Client: What is the target, and where does the binder sit?

Consultant: It is a RelE/ParE family toxin from a type II toxin-antitoxin system in Pseudomonadota. The binder, a nanobody, sits on a helical surface that mixes exposed hydrophobic side chains with arginines. All structures and binding effects here are computed, and none is measured.

Client: These are the sequences, each numbered sequentially, with no antibody numbering scheme.

Target: MRLVWSAMARNDRLRIMTVVAQDNPAAAVALDEAFRDKARRAARNPRLYKPGRCIETHEIVVTPNYVMIYQVQEDEVEILRILHARQQWP

Starting nanobody: QVQLVESGGGLVQPGGRLRLSCAASGFPSSPGLMQWYRQSPGTERELVAAILEFRNLKDYGDSVKGRFTISRDNAKTTVYLEMNSLKPEDTATYYCSAWSGRKEYWGRGTQVTVSS

Predicted starting complex, target first:
Amino acid sequence: MRLVWSAMARNDRLRIMTVVAQDNPAAAVALDEAFRDKARRAARNPRLYKPGRCIETHEIVVTPNYVMIYQVQEDEVEILRILHARQQWP
Amino acid sequence: QVQLVESGGGLVQPGGRLRLSCAASGFPSSPGLMQWYRQSPGTERELVAAILEFRNLKDYGDSVKGRFTISRDNAKTTVYLEMNSLKPEDTATYYCSAWSGRKEYWGRGTQVTVSS
């Protein structure tokens, strides 16, 4: 299936990278690559990750601190957000 | 002490161009992420463009990609938004934001109006 990143999810990646890179630039790169890699796995197998808190969404736990939210549409997996584990969702 | 001041807004005809500037001052070090957002009355604030110093990354909102260009000066104190092929739907207040530490700072905005 096609992988699409919402504008909000792309902005979430930039914000997270900024915060993490202040303390550890290598960790910031590795974390962003983990976001990318797990999103690609969801696109290859859309039912791989558990259903999310909202109807028709799924959640990917990337680390204890970061969760990605995605939707499955006809031919696309869309990454909607990347949230810190303490953030409210929806 | 920390300040973001936008400038360069105005009235322009469709198809026109404008260059917005955002001058950052009072930061202990240059912000690592600077962004442009826009908002029309009755709508949510929308990301327009972002420039991340780490790895020199840029991103754009889908509606402006290919028409707008974000850049930053050598001293890392001013961020620019070059806006080309302006459309009536680009009419909004444009806000600059900057991330320093874990805190986000905002300017007061500059009005862009695209109308014949």
């Amino acid at each position: 299936m096609r992988l699409v990143w919402s504008a909000m999810a792309r902005n979430d990646r930039l914000r997270i990278m900024t915060v993490v890179a202040q303390d550890n630039p290598a960790a910031a790169v590795a974390l962003d690559e983990a976001f990318r890699d797990k999103a690609r796995r969801a696109a290859r197998n859309p039912r791989l990750y558990k259903p999310g808190r909202c109807i028709e969404t799924h959640e990917i736990v990337v680390t204890p601190n970061y969760v990605m939210i995605y939707q499955v549409q006809e031919d696309e997996v869309e990454i909607l957000r990347i949230l810190h584990a303490r953030q409210q969702w929806p | 002490q920390v300040q973001l001041v936008e400038s360069g807004g105005g009235l322009v005809q469709p198809g026109g161009r404008l260059r917005l500037s955002c001058a950052a001052s009072g930061f202990p070090s240059s912000p690592g992420l600077m962004q442009w957002y826009r908002q029309s009355p009755g709508t949510e604030r929308e990301l327009v463009a972002a420039i991340l110093e780490f790895r020199n990354l840029k991103d754009y909102g889908d509606s402006v990609k290919g028409r707008f260009t974000i850049s930053r000066d050598n001293a890392k104190t001013t961020v620019y938004l070059e806006m080309n092929s302006l459309k009536p739907e680009d009419t909004a207040t444009y806000y600059c934001s900057a991330w320093s530490g874990r805190k986000e700072y905002w300017g007061r905005g500059t009005q862009v109006t695209v109308s014949s």

What makes up the starting interface?

Consultant: The binder's Leu33, Leu52 and Phe54 cover a largely hydrophobic strip running from the target's Leu14 to Val29. Binder Gln35 and Tyr37 hydrogen-bond to target Asn11, while binder Asp59 and Asp62 form salt bridges with target Arg10. This design is our reference until a step improves on it.

Client: What does L33H/F54Y do?

Consultant: It brings a large predicted loss. In the reference, binder Leu33 rests against target Leu14, Arg15 and Thr18, and binder Phe54 against Met17, Ala21, Pro25 and Val29. Both changes add polarity to these contacts, a plausible cost, but the variant has no reliable pose to inspect.

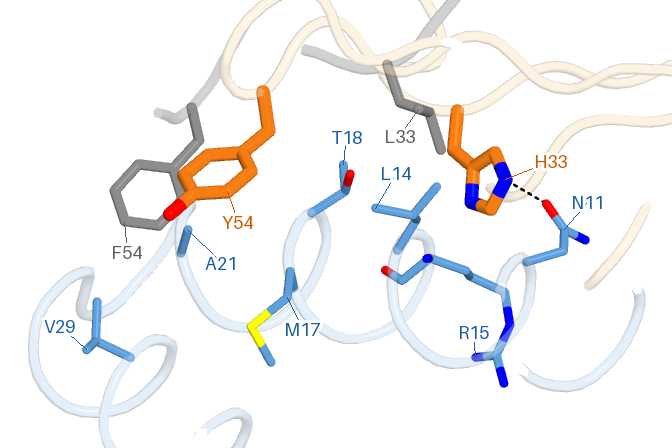
L33H and F54Y near target Leu14, Thr18, Ala21 and Val29, with old side chains gray, new ones orange and target residues blue. Each close-up shows one of several predicted models, with close polar atoms joined by dashes; the text counts only contacts that most of the models share.

Client: And L33I/L57V?

Consultant: The pair is predicted to bind far worse, with no dependable pose. Binder Leu57 only grazes target Met17, whereas Leu33 is well engaged. Both replacements stay hydrophobic but branch closer to the backbone, so shape may be the problem.

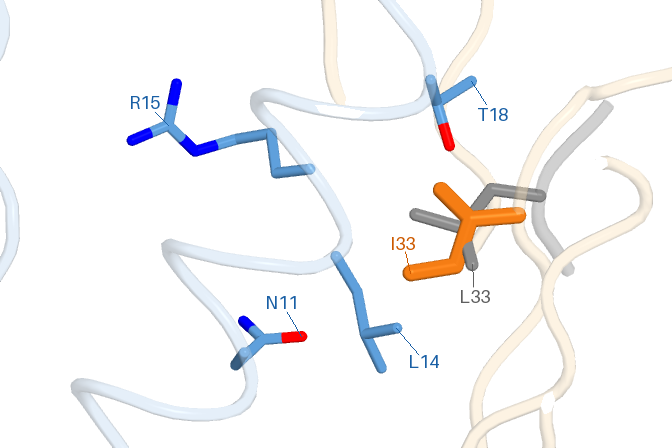
L33I beside target Asn11, Leu14, Arg15 and Thr18.

Client: What about L52F alone?

Consultant: A large predicted loss follows, and the model cannot place the binder confidently. In CDR2, Leu52 fits against target Leu14, Met17 and Thr18. I infer that a rigid aromatic ring is too bulky for that space.

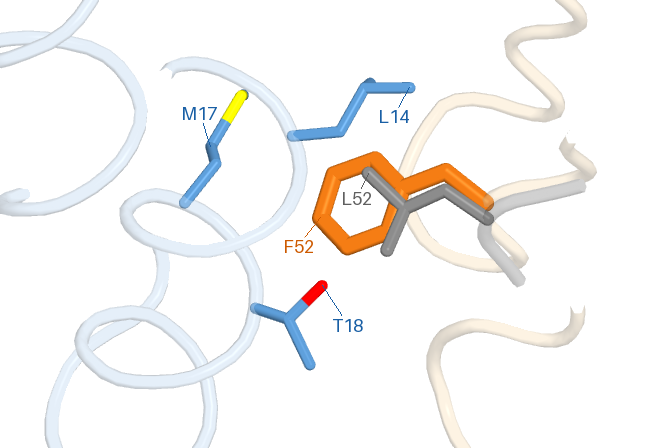
L52F beside target Leu14, Met17 and Thr18.

Client: How does L57M/G101K fare?

Consultant: It is predicted to bind worse, and its pose is uncertain. Binder Gly101, in CDR3, makes a backbone hydrogen bond to target Gln22. Lysine might disturb that loop geometry, though its effect cannot be separated from the methionine's.

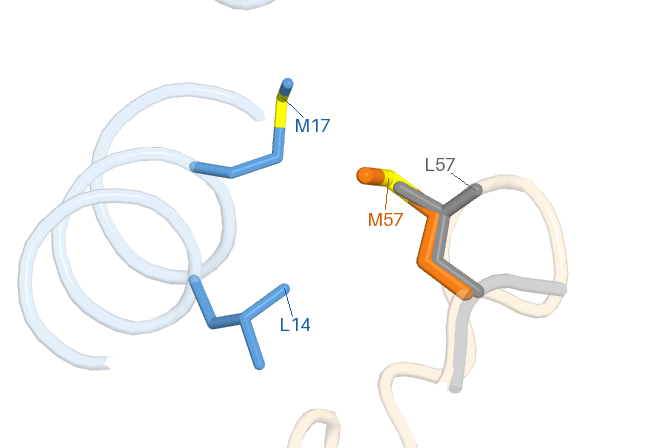
L57M near target Leu14 and Met17.

Client: Take L52I/F54Y next.

Consultant: The predicted loss is large. Both binder positions lie on the hydrophobic strip and share target Met17. Altered branching or the added hydroxyl could spoil the packing, but no trustworthy pose shows which.

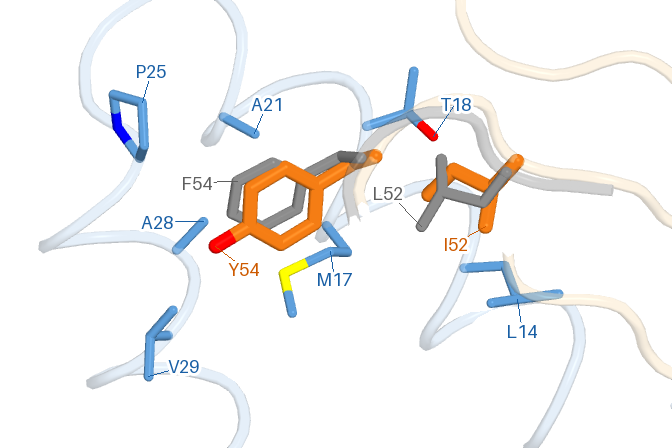
L52I and F54Y near target Leu14, Met17, Ala21 and Val29.

Client: What happens with R55Y/R102Y?

Consultant: This variant is predicted to bind much worse, without a settled pose. Binder Arg55 merely brushes target Val29, and binder Arg102 lies against Val19. Stiff rings may fit poorly where flexible arginines sit, though these few contacts explain little.

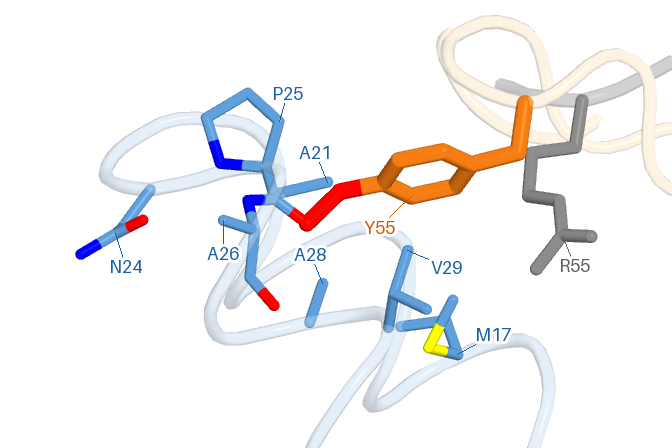
R55Y near target Met17, Ala21, Pro25 and Val29.

Client: And R55N/W99F?

Consultant: That is a predicted gain, and it becomes the reference. Binder Trp99 packs only against target Arg15, while Phe99 also reaches Thr18 and Val19. Binder residue 55 trades a faint touch on target Val29 for one on Met17. The smaller ring probably seats better against the helix, but the two changes share the credit.

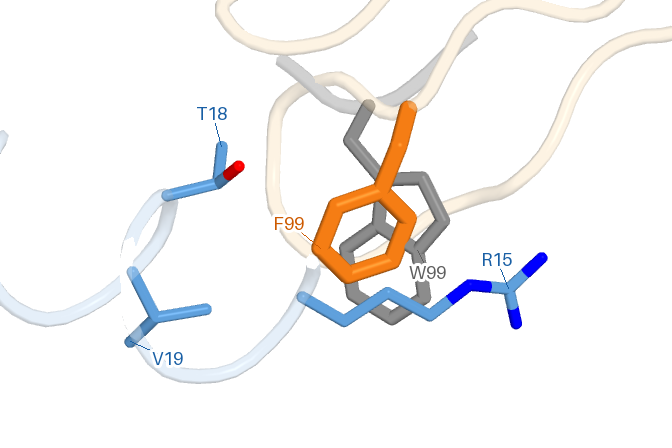
W99F beside target Arg15, Thr18 and Val19.

Client: From there, what does L52V do?

Consultant: It is predicted to bind worse. Binder Leu52 contacts target Leu14 and Met17 in this reference, but valine keeps only Leu14. Binder Leu57 picks up Leu14, apparently without making up the difference. Since phenylalanine also fares badly, position 52 seems to need leucine's size and shape.

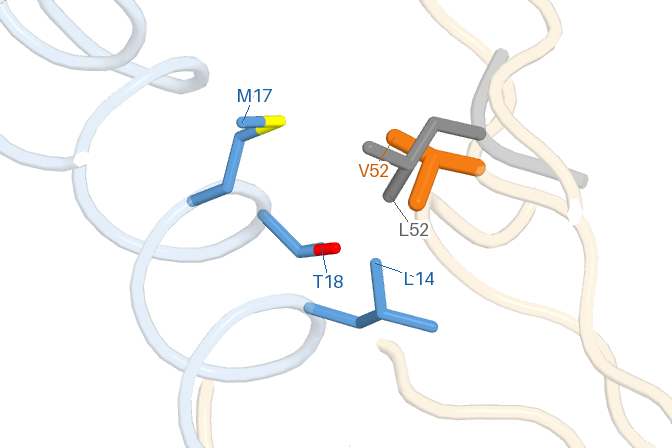
L52V beside target Leu14, Met17 and Thr18.

Client: What about R102V?

Consultant: The result is a large predicted loss. Binder Arg102 packs against target Val19, which valine hardly reaches. Binder Phe99 also loses target Thr18 and Val19, although Leu57 gains Leu14. The long arginine may help hold CDR3 in position.

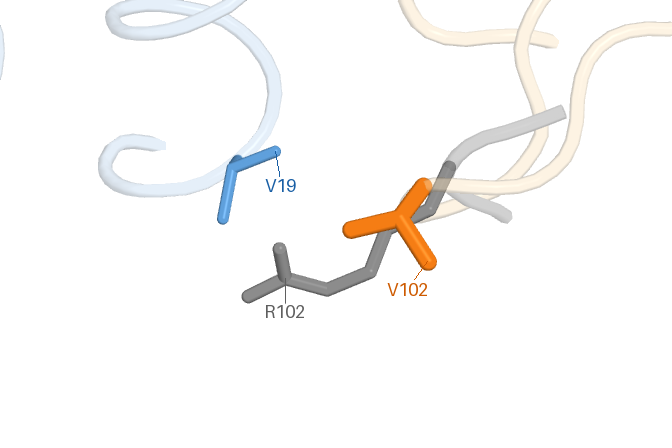
R102V beside target Val19.

Client: How does N55L compare?

Consultant: It is predicted to bind far worse. Asparagine and leucine both just skim target Met17, so the local contacts do not explain it. Binder Phe99 loses target Arg15, which may indicate a shift in how the nanobody sits.

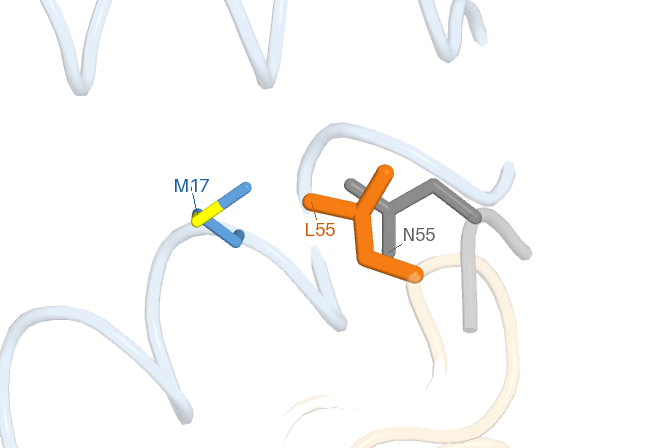
N55L beside target Met17.

Client: And N55T/F99R?

Consultant: Here the predicted loss is large and the pose unreliable. Binder Phe99 covers target Arg15, Thr18 and Val19, so arginine would replace that ring with a positive charge beside another. Repulsion is plausible, though the change at the binder's lightly engaged position 55 may matter too.

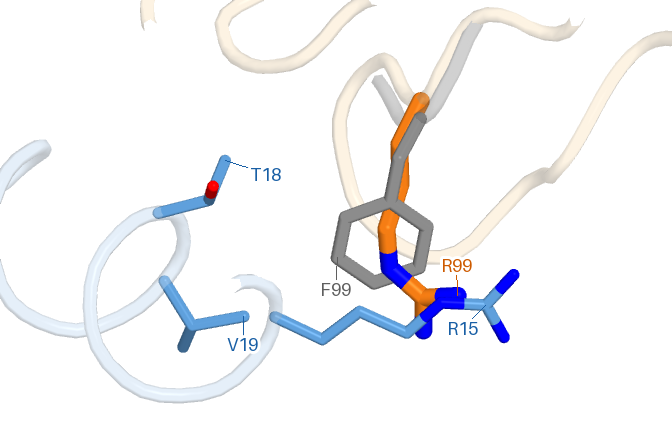
F99R laid onto the earlier design's pose, beside target Arg15, Thr18 and Val19.

Client: What does E104L do?

Consultant: Predicted binding is about unchanged, so the reference stays. Binder Glu104 forms a salt bridge with target Arg15, while leucine makes only a glancing contact. Binder Phe54 also loses target Met17. The bridge seems dispensable, perhaps because water competes for exposed charges.

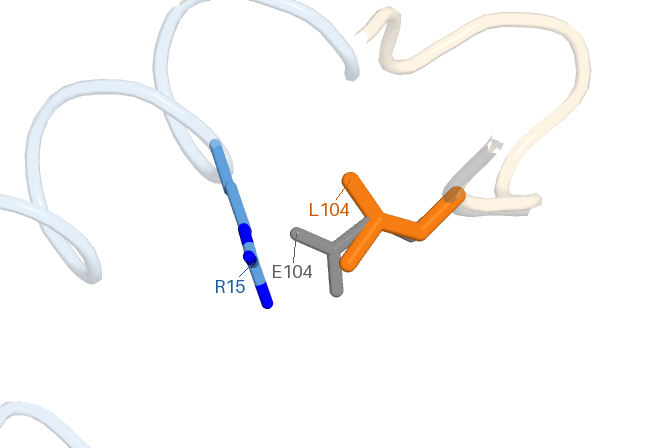
E104L beside target Arg15.

Client: How about G32D/F99Q?

Consultant: They are predicted to bind much worse, with no convincing pose. Binder Gly32 sits just within reach of target Thr18, where aspartate adds bulk and charge. Glutamine removes the binder's ring from target Arg15, Thr18 and Val19. Either could be responsible.

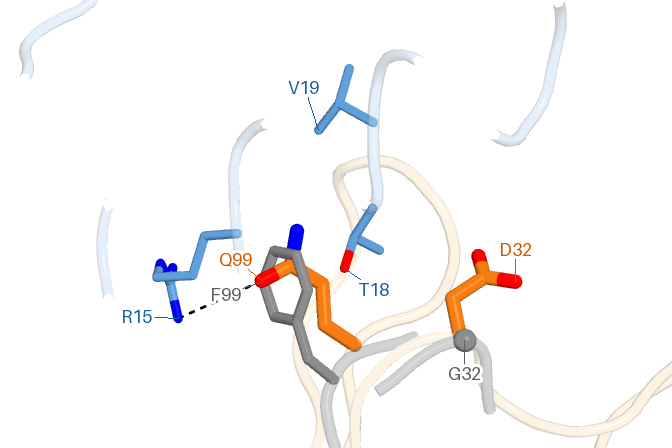
G32D and F99Q near target Arg15, Thr18 and Val19.

Client: And L33F/L57M?

Consultant: This gives a large predicted loss and leaves the pose unresolved. Phenylalanine may crowd the space binder Leu33 fills against target Leu14, Arg15 and Thr18. Every replacement at 33 fares badly, though each comes with a second change, here at a position that only grazes target Met17.

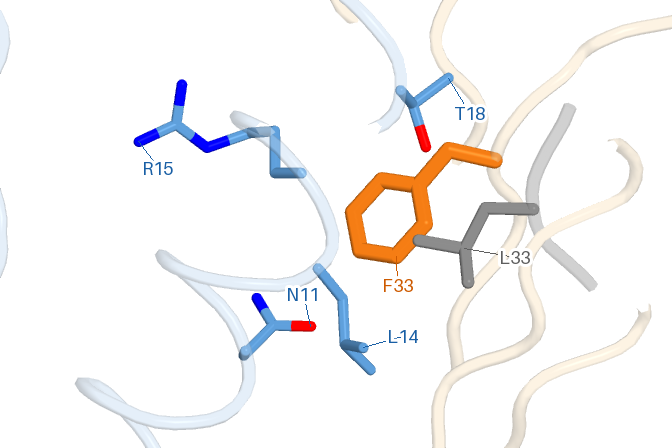
L33F beside target Asn11, Leu14, Arg15 and Thr18.

Client: What follows from D59E?

Consultant: A predicted loss. Binder Asp59 forms a salt bridge with target Arg10, whereas glutamate gives that up and lies against Leu14. The charge is the same, so the extra methylene probably carries the carboxylate out of position.

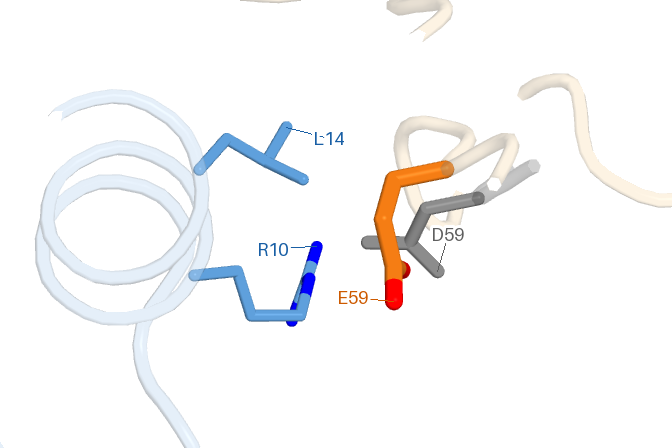
D59E near target Arg10 and Leu14.

Client: What about S100N?

Consultant: It is predicted to bind better and becomes the reference. Binder Ser100 has no steady target contact, while Asn100 makes a hydrogen bond involving backbone with target Gln22. Binder Asp59 gains packing against target Arg10, and binder Arg102 leaves Val19. Asparagine may favor a CDR3 shape that meets Gln22 well.

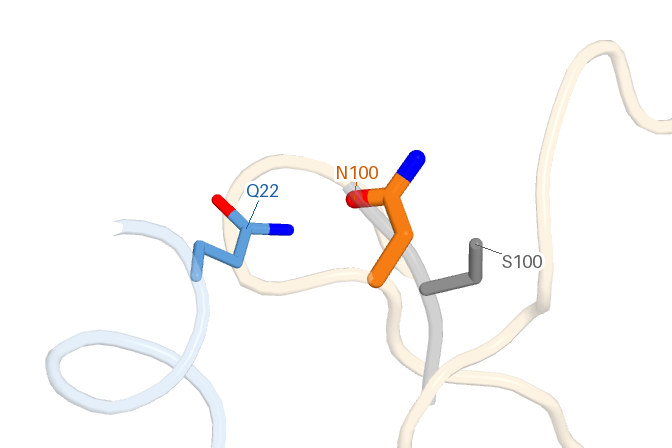
S100N beside target Gln22.

Client: And L57R/E104D?

Consultant: The pair yields a predicted gain and is carried forward. Binder Leu57 by now rests on target Leu14. Arg57 keeps that contact, adds Met17 and forms a salt bridge with target Asp32, despite the like charge of target Arg13 nearby. Arginine suits such a spot, with a hydrocarbon stem for packing and a charged tip. Binder Asp104 keeps the bridge to target Arg15. The new contacts point to Arg57, but neither change is assessed alone.

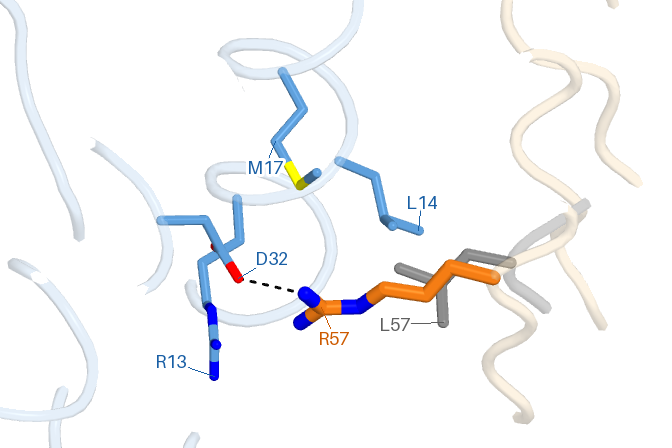
L57R near target Arg13, Leu14, Met17 and Asp32.

Client: Which design comes out best overall?

Consultant: The one carrying R55N/L57R/W99F/S100N/E104D. It is predicted to bind far better than the start, and its modelled interface is confident.

Final nanobody: QVQLVESGGGLVQPGGRLRLSCAASGFPSSPGLMQWYRQSPGTERELVAAILEFNNRKDYGDSVKGRFTISRDNAKTTVYLEMNSLKPEDTATYYCSAFNGRKDYWGRGTQVTVSS

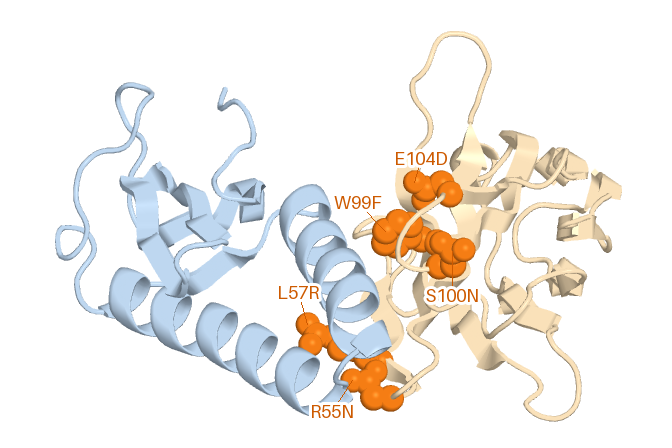
The final complex, with the target pale blue, the binder pale orange and side chains that differ from the start as orange spheres.

Client: So what does this target want from a binder?

Consultant: The predictions favor closely fitted hydrophobic side chains along the helical surface. That means binder Leu33 and Leu52 around target Leu14 and Thr18, Phe54 over target Ala21, Pro25 and Val29, and Phe99 over target Arg15, Thr18 and Val19. The evidence is cleanest at 52, where single changes test both a larger and a smaller residue.

Around that core, they favor polar groups with the right reach: binder Asp59 and Asp62 at target Arg10, Gln35 at target Asn11, Asn100 at target Gln22, and probably Arg57 at target Asp32. Binder position 104 looks more tolerant.

They disfavor resizing binder Leu52, lengthening Asp59, and putting leucine at 55 or valine at 102. Less certainly, since these come from paired changes, they argue against replacing Leu33 or adding polarity at 54 or 99. Even a chemically similar substitution can bring a predicted loss here, so side-chain shape and length deserve as much care as charge.